Tuning a nanobody against a DUF4426 domain-containing protein

The starting design was a 123-residue nanobody (VHH) with no position on its target that could be modelled reliably. That target was a DUF4426 domain-containing protein from Pseudomonadota. All structures and outcomes here were computed, by comparing predicted interfaces, and none was measured.

Target sequence: MIAFFTAILFGLGASAAELAQQSSQAGGVTVRVKPADVSGKAATWSFQVVLDTHSGDLSDDLAAAAVIVDAGGKKYSAVGWEGDAPGGHHRKGVLRFKAPSPRPHSIELRIQRPGEAAPRAFRWQLK

Starting nanobody: QVQLQESGGGLVQAGSSLRLACAATGSTFRISVMGWYRQAPGKQRGMVAIIFRNGITNYADSVKGRFTISRDNAKNTVYLQMNSLKPEDTATYYCHAESYRNRYGEIGQLNYWGQGTQVTVSS

Residues are numbered sequentially along each chain, without an antibody numbering scheme. Each step made its swaps in the nanobody's parent sequence, meaning the best design up to that point.

With p.Phe52Tyr/p.Tyr100Asp/p.Tyr104Arg installed in step 1, the nanobody was predicted to be an inferior binder. The swaps added a hydroxyl in CDR2 and traded CDR3 rings for charges. Neither version docked convincingly, so contacts could not explain the drop.

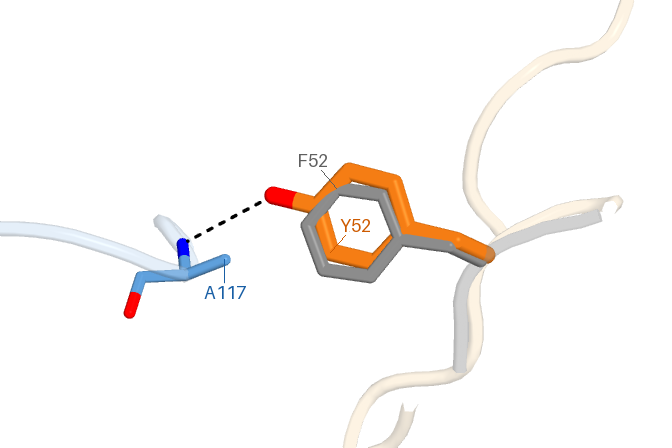
The p.Phe52Tyr swap near target Ala117, with the old binder laid onto the new pose (old side chain gray, new one orange, target residues blue). Only one of the repeated predictions is pictured each time, with dashes for its possible hydrogen bonds; a bond that most other predictions lack is treated as absent in the text.

In simulations of the complex, step 2's p.Ile56Asp/p.Asn58Asp variant was predicted to bind less favorably than the parent sequence. It made CDR2 more acidic at the expense of a hydrophobic side chain, and its placement remained uncertain.

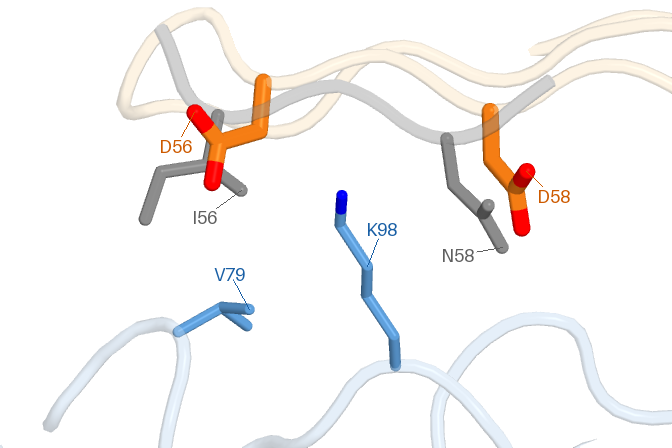
The p.Ile56Asp/p.Asn58Asp swaps with target Val79 and Lys98.

Here's what p.Arg30Lys/p.Glu98Met/p.Gly105Arg did in step 3: it lowered predicted affinity. CDR1 kept its positive charge, while CDR3 lost an acid and gained a base. Again there was no dependable interface to interpret.

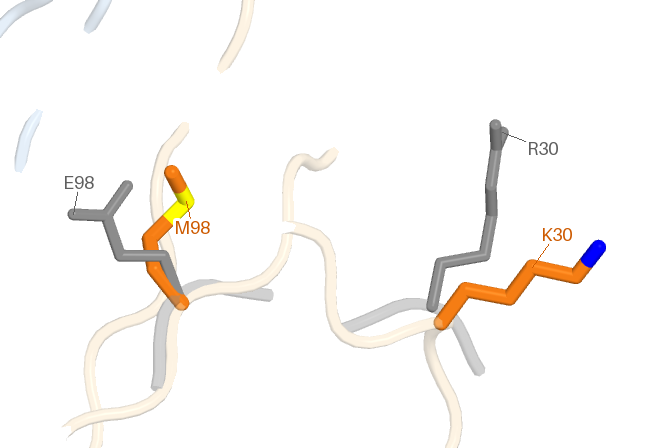
The p.Arg30Lys/p.Glu98Met swaps, with the old binder laid onto the new pose and no target residue close enough to draw.

Carrying p.Phe52Asn/p.Tyr104His, the step 4 design was predicted to be a poorer binder. Large aromatics in CDR2 and CDR3 gave way to smaller polar groups, and the nanobody still found no settled site.

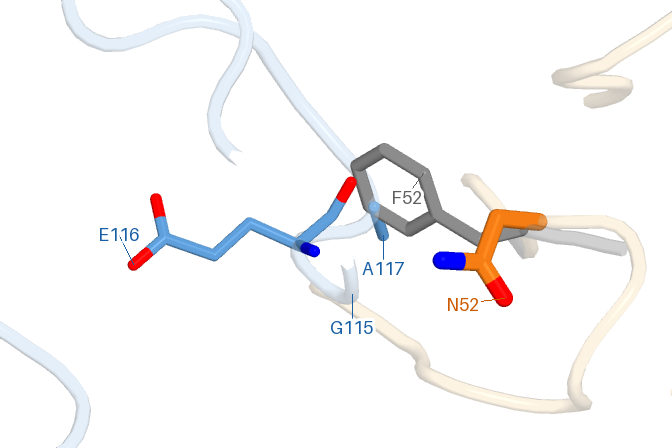
The p.Phe52Asn swap near target Gly115, Glu116 and Ala117, with the old binder laid onto the new pose.

Step 5's p.Ile50Met/p.Tyr100Phe variant was modelled as binding less favorably than the parent sequence. A more flexible chain in CDR2 and a ring without its hydroxyl in CDR3 left the docking unresolved and the loss unexplained.

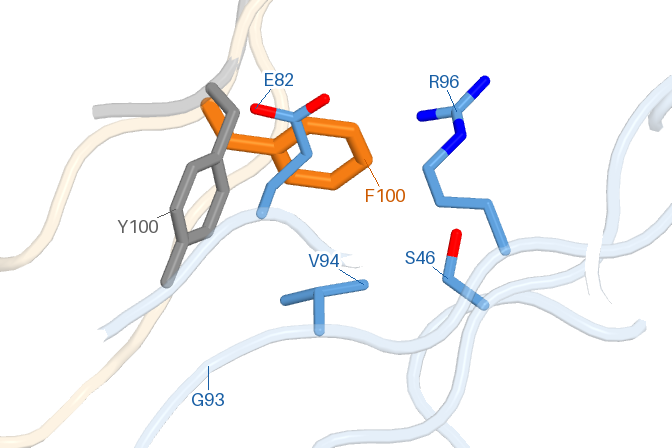
The p.Tyr100Phe swap with target Ser46, Glu82, Val94 and Arg96.

In step 6, p.Thr28Asp/p.Asn58Asp/p.Gln109Leu raised predicted affinity greatly and became the parent sequence. The nanobody now had a defined site on the target's strands. Its Asp58 lay against target Lys98, an acid beside a base, and its Leu109 in CDR3 met target Val94, a natural hydrophobic pairing. Asp28 in CDR1 made no lasting contact. No swap could take sole credit, and Asp58 had not been enough alongside Asp56 in step 2.

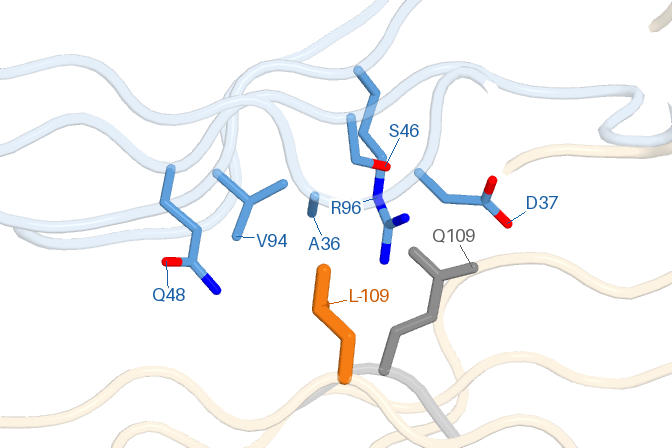
The p.Gln109Leu swap with target Ala36, Ser46, Gln48, Val94 and Arg96.

With p.Asp58Asn/p.Tyr100Arg installed in step 7, the design was predicted to be a far inferior binder, and its defined pose vanished. Binder Asp58 had touched target Lys98, and binder Tyr100 had rested on target Glu82. Arginine might seem a good partner for that glutamate, but target Arg96 was also nearby. Repulsion there, the lost ring or the neutralized position 58 could each have contributed.

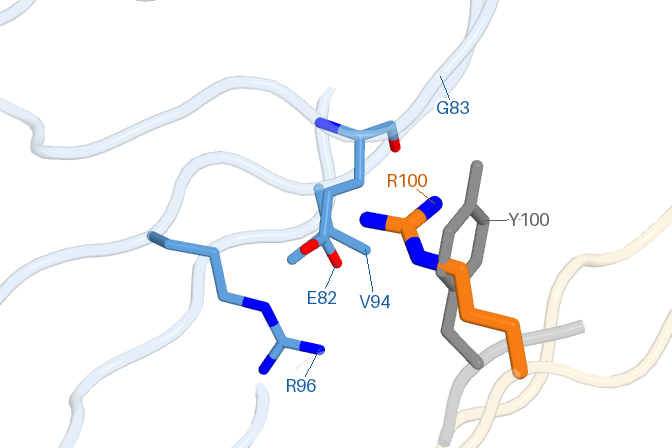
The p.Tyr100Arg swap laid onto the earlier pose, with target Glu82, Val94 and Arg96.

In simulations, step 8's p.Ser32Met/p.Ile56Ser/p.Asp58Arg variant was computed to bind much less favorably than the parent sequence, with no reliable placement. The binder gave up Ser32, which had hydrogen-bonded from CDR1 to target Glu82 and Arg96, and Ile56, which had covered target Val79. It also put a positive charge where Asp58 had faced target Lys98, probably an unwelcome pairing.

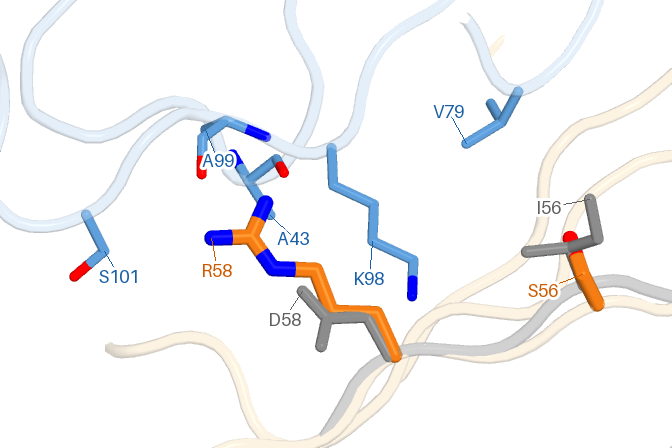
The p.Ile56Ser/p.Asp58Arg swaps laid onto the earlier pose, with target Val79, Lys98 and Ala99.

Step 9's p.Ile50Trp/p.Asp58Gln/p.Ile107Ser cut predicted affinity sharply, and the docking again became uncertain. Binder Ile50 had sat against target Ala43, where tryptophan may have been too bulky. Gln58 removed the charge beside target Lys98, and Ser107 offered little to replace the CDR3 isoleucine that had lain across target Gln48, Lys92 and Gly93.

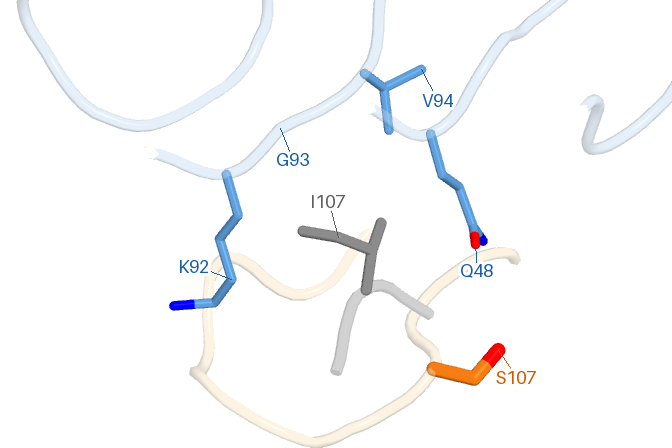
The p.Ile107Ser swap laid onto the earlier pose, with target Gln48, Lys92, Gly93 and Val94.

With p.Ile56Val/p.Tyr100Leu in place, the step 10 design was predicted to be a superior binder and was carried forward. Binder Val56 kept the hydrophobic contact with target Val79, and Leu100 stayed against target Glu82, while binder Ile107 lost touch with target Gln48. The smaller side chains may have fitted more comfortably, but the contacts did not explain the gain.

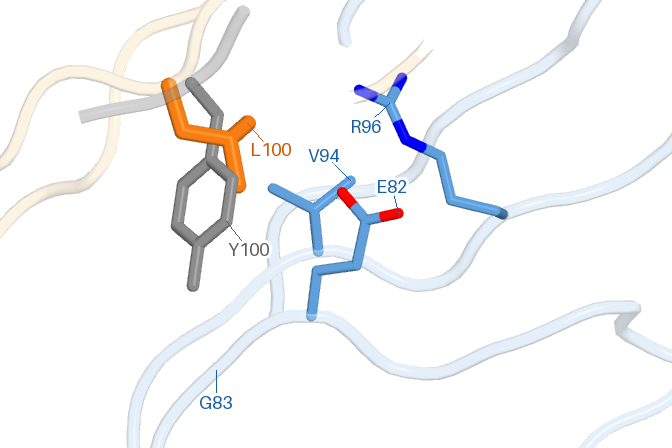
The p.Tyr100Leu swap with target Glu82, Val94 and Arg96.

Step 11's p.Ile50Leu/p.Gly108Asn variant was computed to bind far less favorably than the parent sequence. Binder Leu50 touched target Ala43 just as isoleucine had, and neither residue at 108 held a contact. The cause was therefore unclear, although losing glycine might have restricted the shape of CDR3.

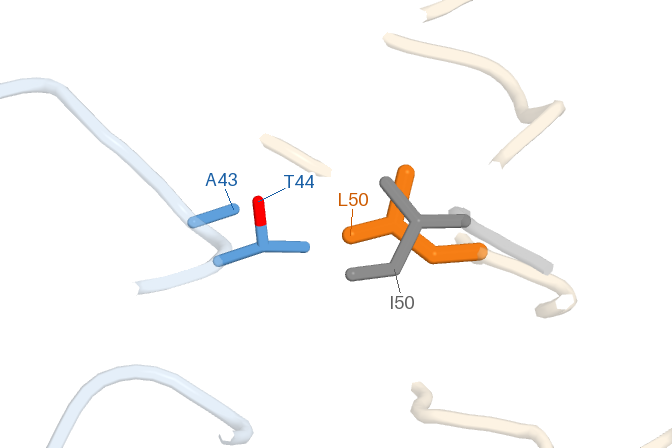
The p.Ile50Leu swap with target Ala43 and Thr44.

Here's what p.Glu98Asp did alone in step 12: it raised predicted affinity, giving a new parent sequence. The binder's glutamate had formed a salt bridge with target Arg96 and a hydrogen bond to target Thr44. Aspartate kept only the salt bridge. Presumably the shorter, less flexible acid held the charge pair more comfortably, and the hydrogen bond was dispensable.

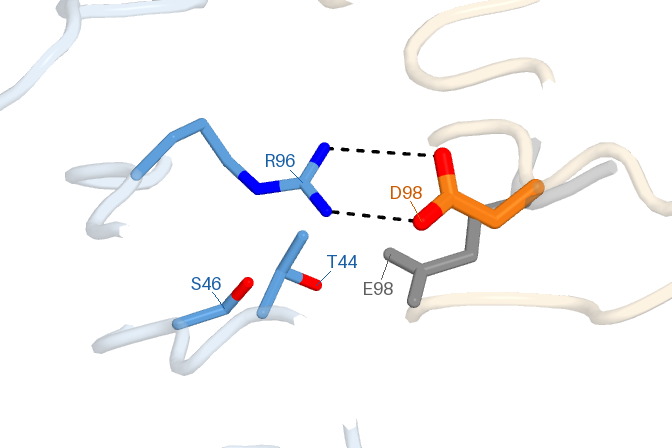
The p.Glu98Asp swap with target Thr44, Ser46 and Arg96.

With p.Ser32Met/p.Gly105Arg installed in step 13, the design was predicted to be a roughly equivalent binder, so the parent sequence stayed. Binder Met32 leaned on target Glu82 in place of serine's hydrogen bonds to Glu82 and Arg96. At binder position 105, glycine had grazed target Lys92, and arginine only brushed that residue and its surroundings. Binder Arg103 gained a backbone hydrogen bond with Lys92, so gains and losses may have cancelled. Met32 by itself now seemed an unlikely explanation for step 8.

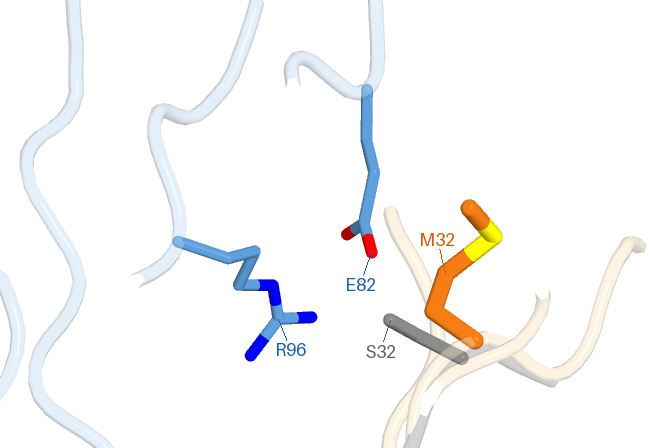
The p.Ser32Met swap with target Glu82 and Arg96.

In simulations, step 14's p.Asp58Glu/p.Asp98Leu variant was predicted to bind far less favorably than the parent sequence. Binder Glu58 added a salt bridge to the existing contact with target Lys98, but binder Leu98 lost the one to target Arg96 and only skimmed Thr44, Ser46 and Arg96. Elsewhere, binder Leu109 reached target Ala36 and binder Val33 left target Thr44. The two salt bridges did not appear interchangeable, with the one to Arg96 probably mattering more.

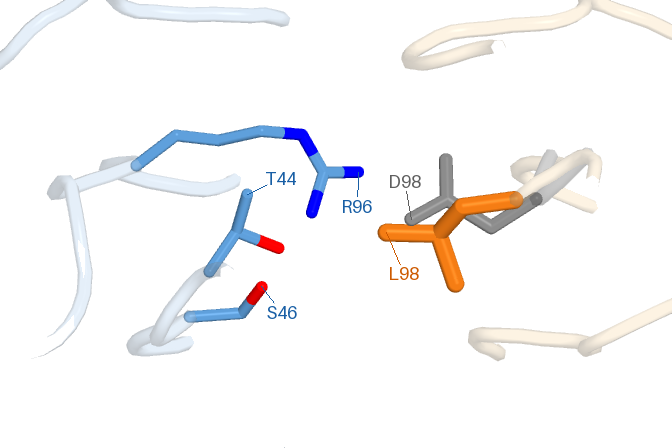
The p.Asp98Leu swap with target Thr44, Ser46 and Arg96.

In step 15, p.Arg30Phe/p.Asn102Arg left predicted affinity about the same and was not kept. Binder Phe30 reached target Glu82, where arginine had made no stable contact. In CDR3, Arg102 traded asparagine's hydrogen bond to target Lys92 for a salt bridge with target Asp84, while binder Ile107 slipped off target Val94. The new contacts apparently just offset the old.

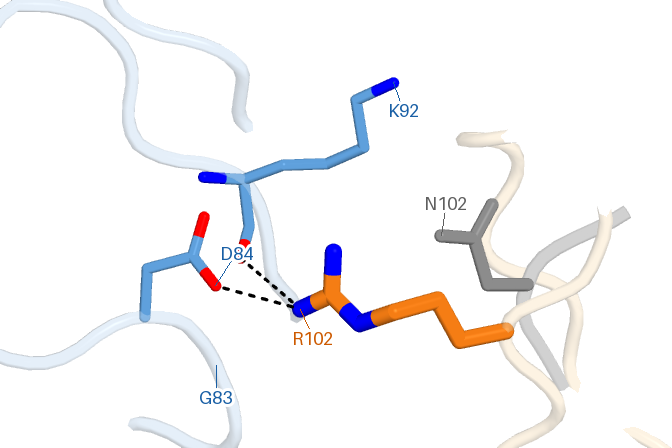
The p.Asn102Arg swap with target Gly83, Asp84 and Lys92.

With p.Val33Glu/p.Val56Gln/p.Asp98Gln installed in step 16, the design was predicted to be a much poorer binder and no longer docked reliably. The binder's valines had rested on target Thr44 and Val79, and both became larger and polar. Gln98 could not form a salt bridge with target Arg96. Any of these losses might have unsettled the interface.

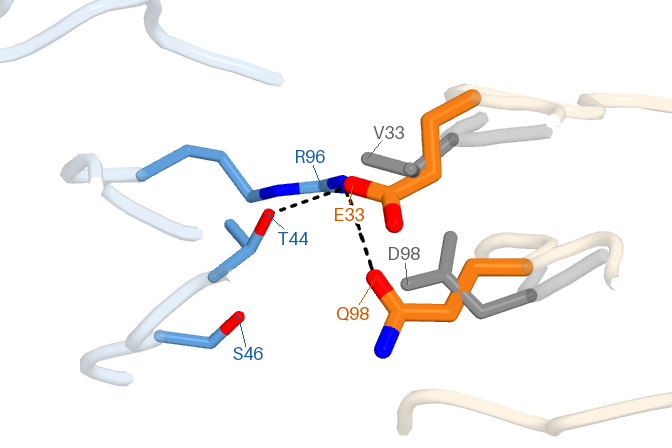
The p.Val33Glu/p.Asp98Gln swaps with target Thr44, Ser46 and Arg96.

Step 17's p.Ile50Val/p.Leu100Tyr variant was modelled as binding more favorably than the parent sequence and replaced it. Binder Val50 eased away from target Ala43, just grazing it and Thr44. Leu100 had touched target Glu82 and Val94, whereas the restored tyrosine also spread over Ser46 and Arg96 and made a backbone hydrogen bond with Glu82. Binder Ser32 settled against Glu82, Val56 reached target Lys98, and Gly105 gained a backbone hydrogen bond with target Lys92. Hydrogen bonds from binder Ser32 to target Arg96 and from binder Thr57 to target Lys98 went, as did binder Val33's contact with Thr44. Since tyrosine had been removed in the favorable step 10, its value may have depended on the accompanying swaps, including Val50 and Asp98.

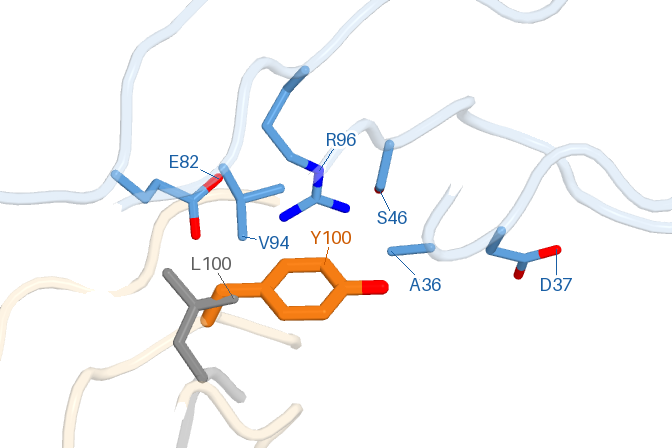
The p.Leu100Tyr swap with target Ser46, Glu82, Val94 and Arg96.

Here's what p.Ser99Gln/p.Asn102His did in step 18: it lowered predicted affinity. Binder Ser99 had lightly touched target Glu82 and Arg96, while glutamine held no contact. His102 lay against target Lys92, whereas asparagine had by then only grazed Asp84. Binder Ser32, Arg53 and Ile107 picked up interactions with target Arg96, Glu82 and Gln48, respectively. However, Ser32 lost its packing against Glu82, Val56 left Lys98 and Tyr100 left Ser46, suggesting a less snug fit.

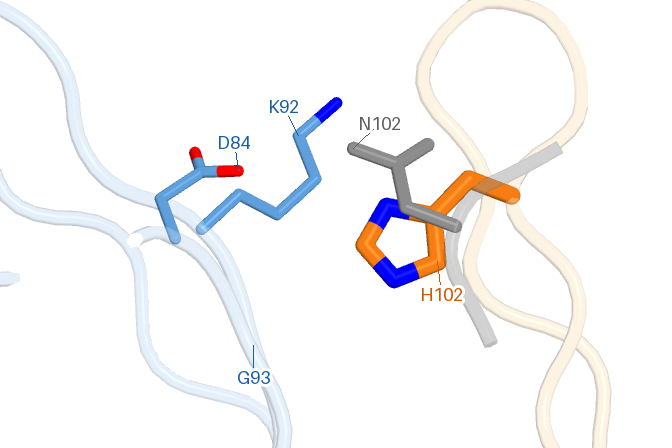
The p.Asn102His swap with target Asp84, Lys92 and Gly93.

The best design overall was the one from step 17, which had a confidently modelled interface and was predicted to bind far better than the start. Its net changes were p.Thr28Asp/p.Ile50Val/p.Ile56Val/p.Asn58Asp/p.Glu98Asp/p.Gln109Leu.

Final nanobody: QVQLQESGGGLVQAGSSLRLACAATGSDFRISVMGWYRQAPGKQRGMVAVIFRNGVTDYADSVKGRFTISRDNAKNTVYLQMNSLKPEDTATYYCHADSYRNRYGEIGLLNYWGQGTQVTVSS

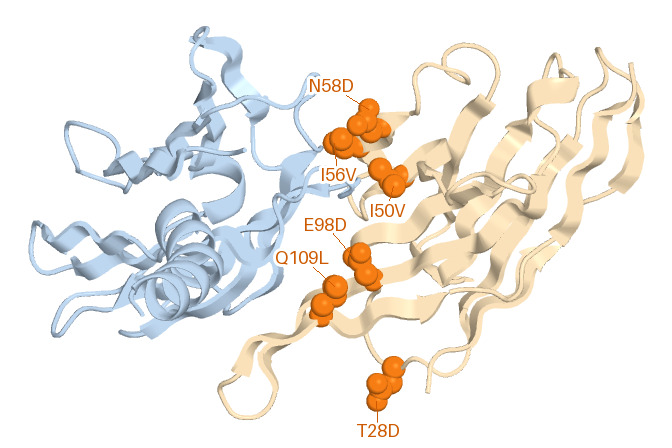
The whole final complex, with the target pale blue, the binder pale orange and side chains that differ from the start as orange spheres.

The predictions favored a binder that covered the target's strands around Arg96 with acidic and hydrophobic side chains. The clearest preference was for a short acid at binder position 98, paired with Arg96. Beside it, Tyr100 supplied a broad ring across target Ser46, Glu82, Val94 and Arg96, though leucine had also served. Binder Ser32 hydrogen-bonded to Glu82, Gly105 bonded through the backbone with Lys92, and hydrophobic Ile107 covered Gln48 and Lys92.

On the CDR2 side, the favored arrangement put binder Phe52 against target Thr44, Val79, Phe97 and Lys98, a compact hydrophobic residue at 56 against Val79 and Lys98, and aspartate at 58 beside Lys98. Binder Asn54 hydrogen-bonded to the backbone of Val79, while framework Met47 and a small Val50 lay by target Ala43.

The predictions disfavored designs that removed the acid at binder position 58 or 98, put polar residues at 33, 56 or 107, added bulk at 50, placed a charge at 100 or replaced Gly108. Those warnings all came from combined swaps, so individual blame remained uncertain. New salt bridges to target Asp84 or Lys98 brought no predicted gain when other contacts were given up along the way.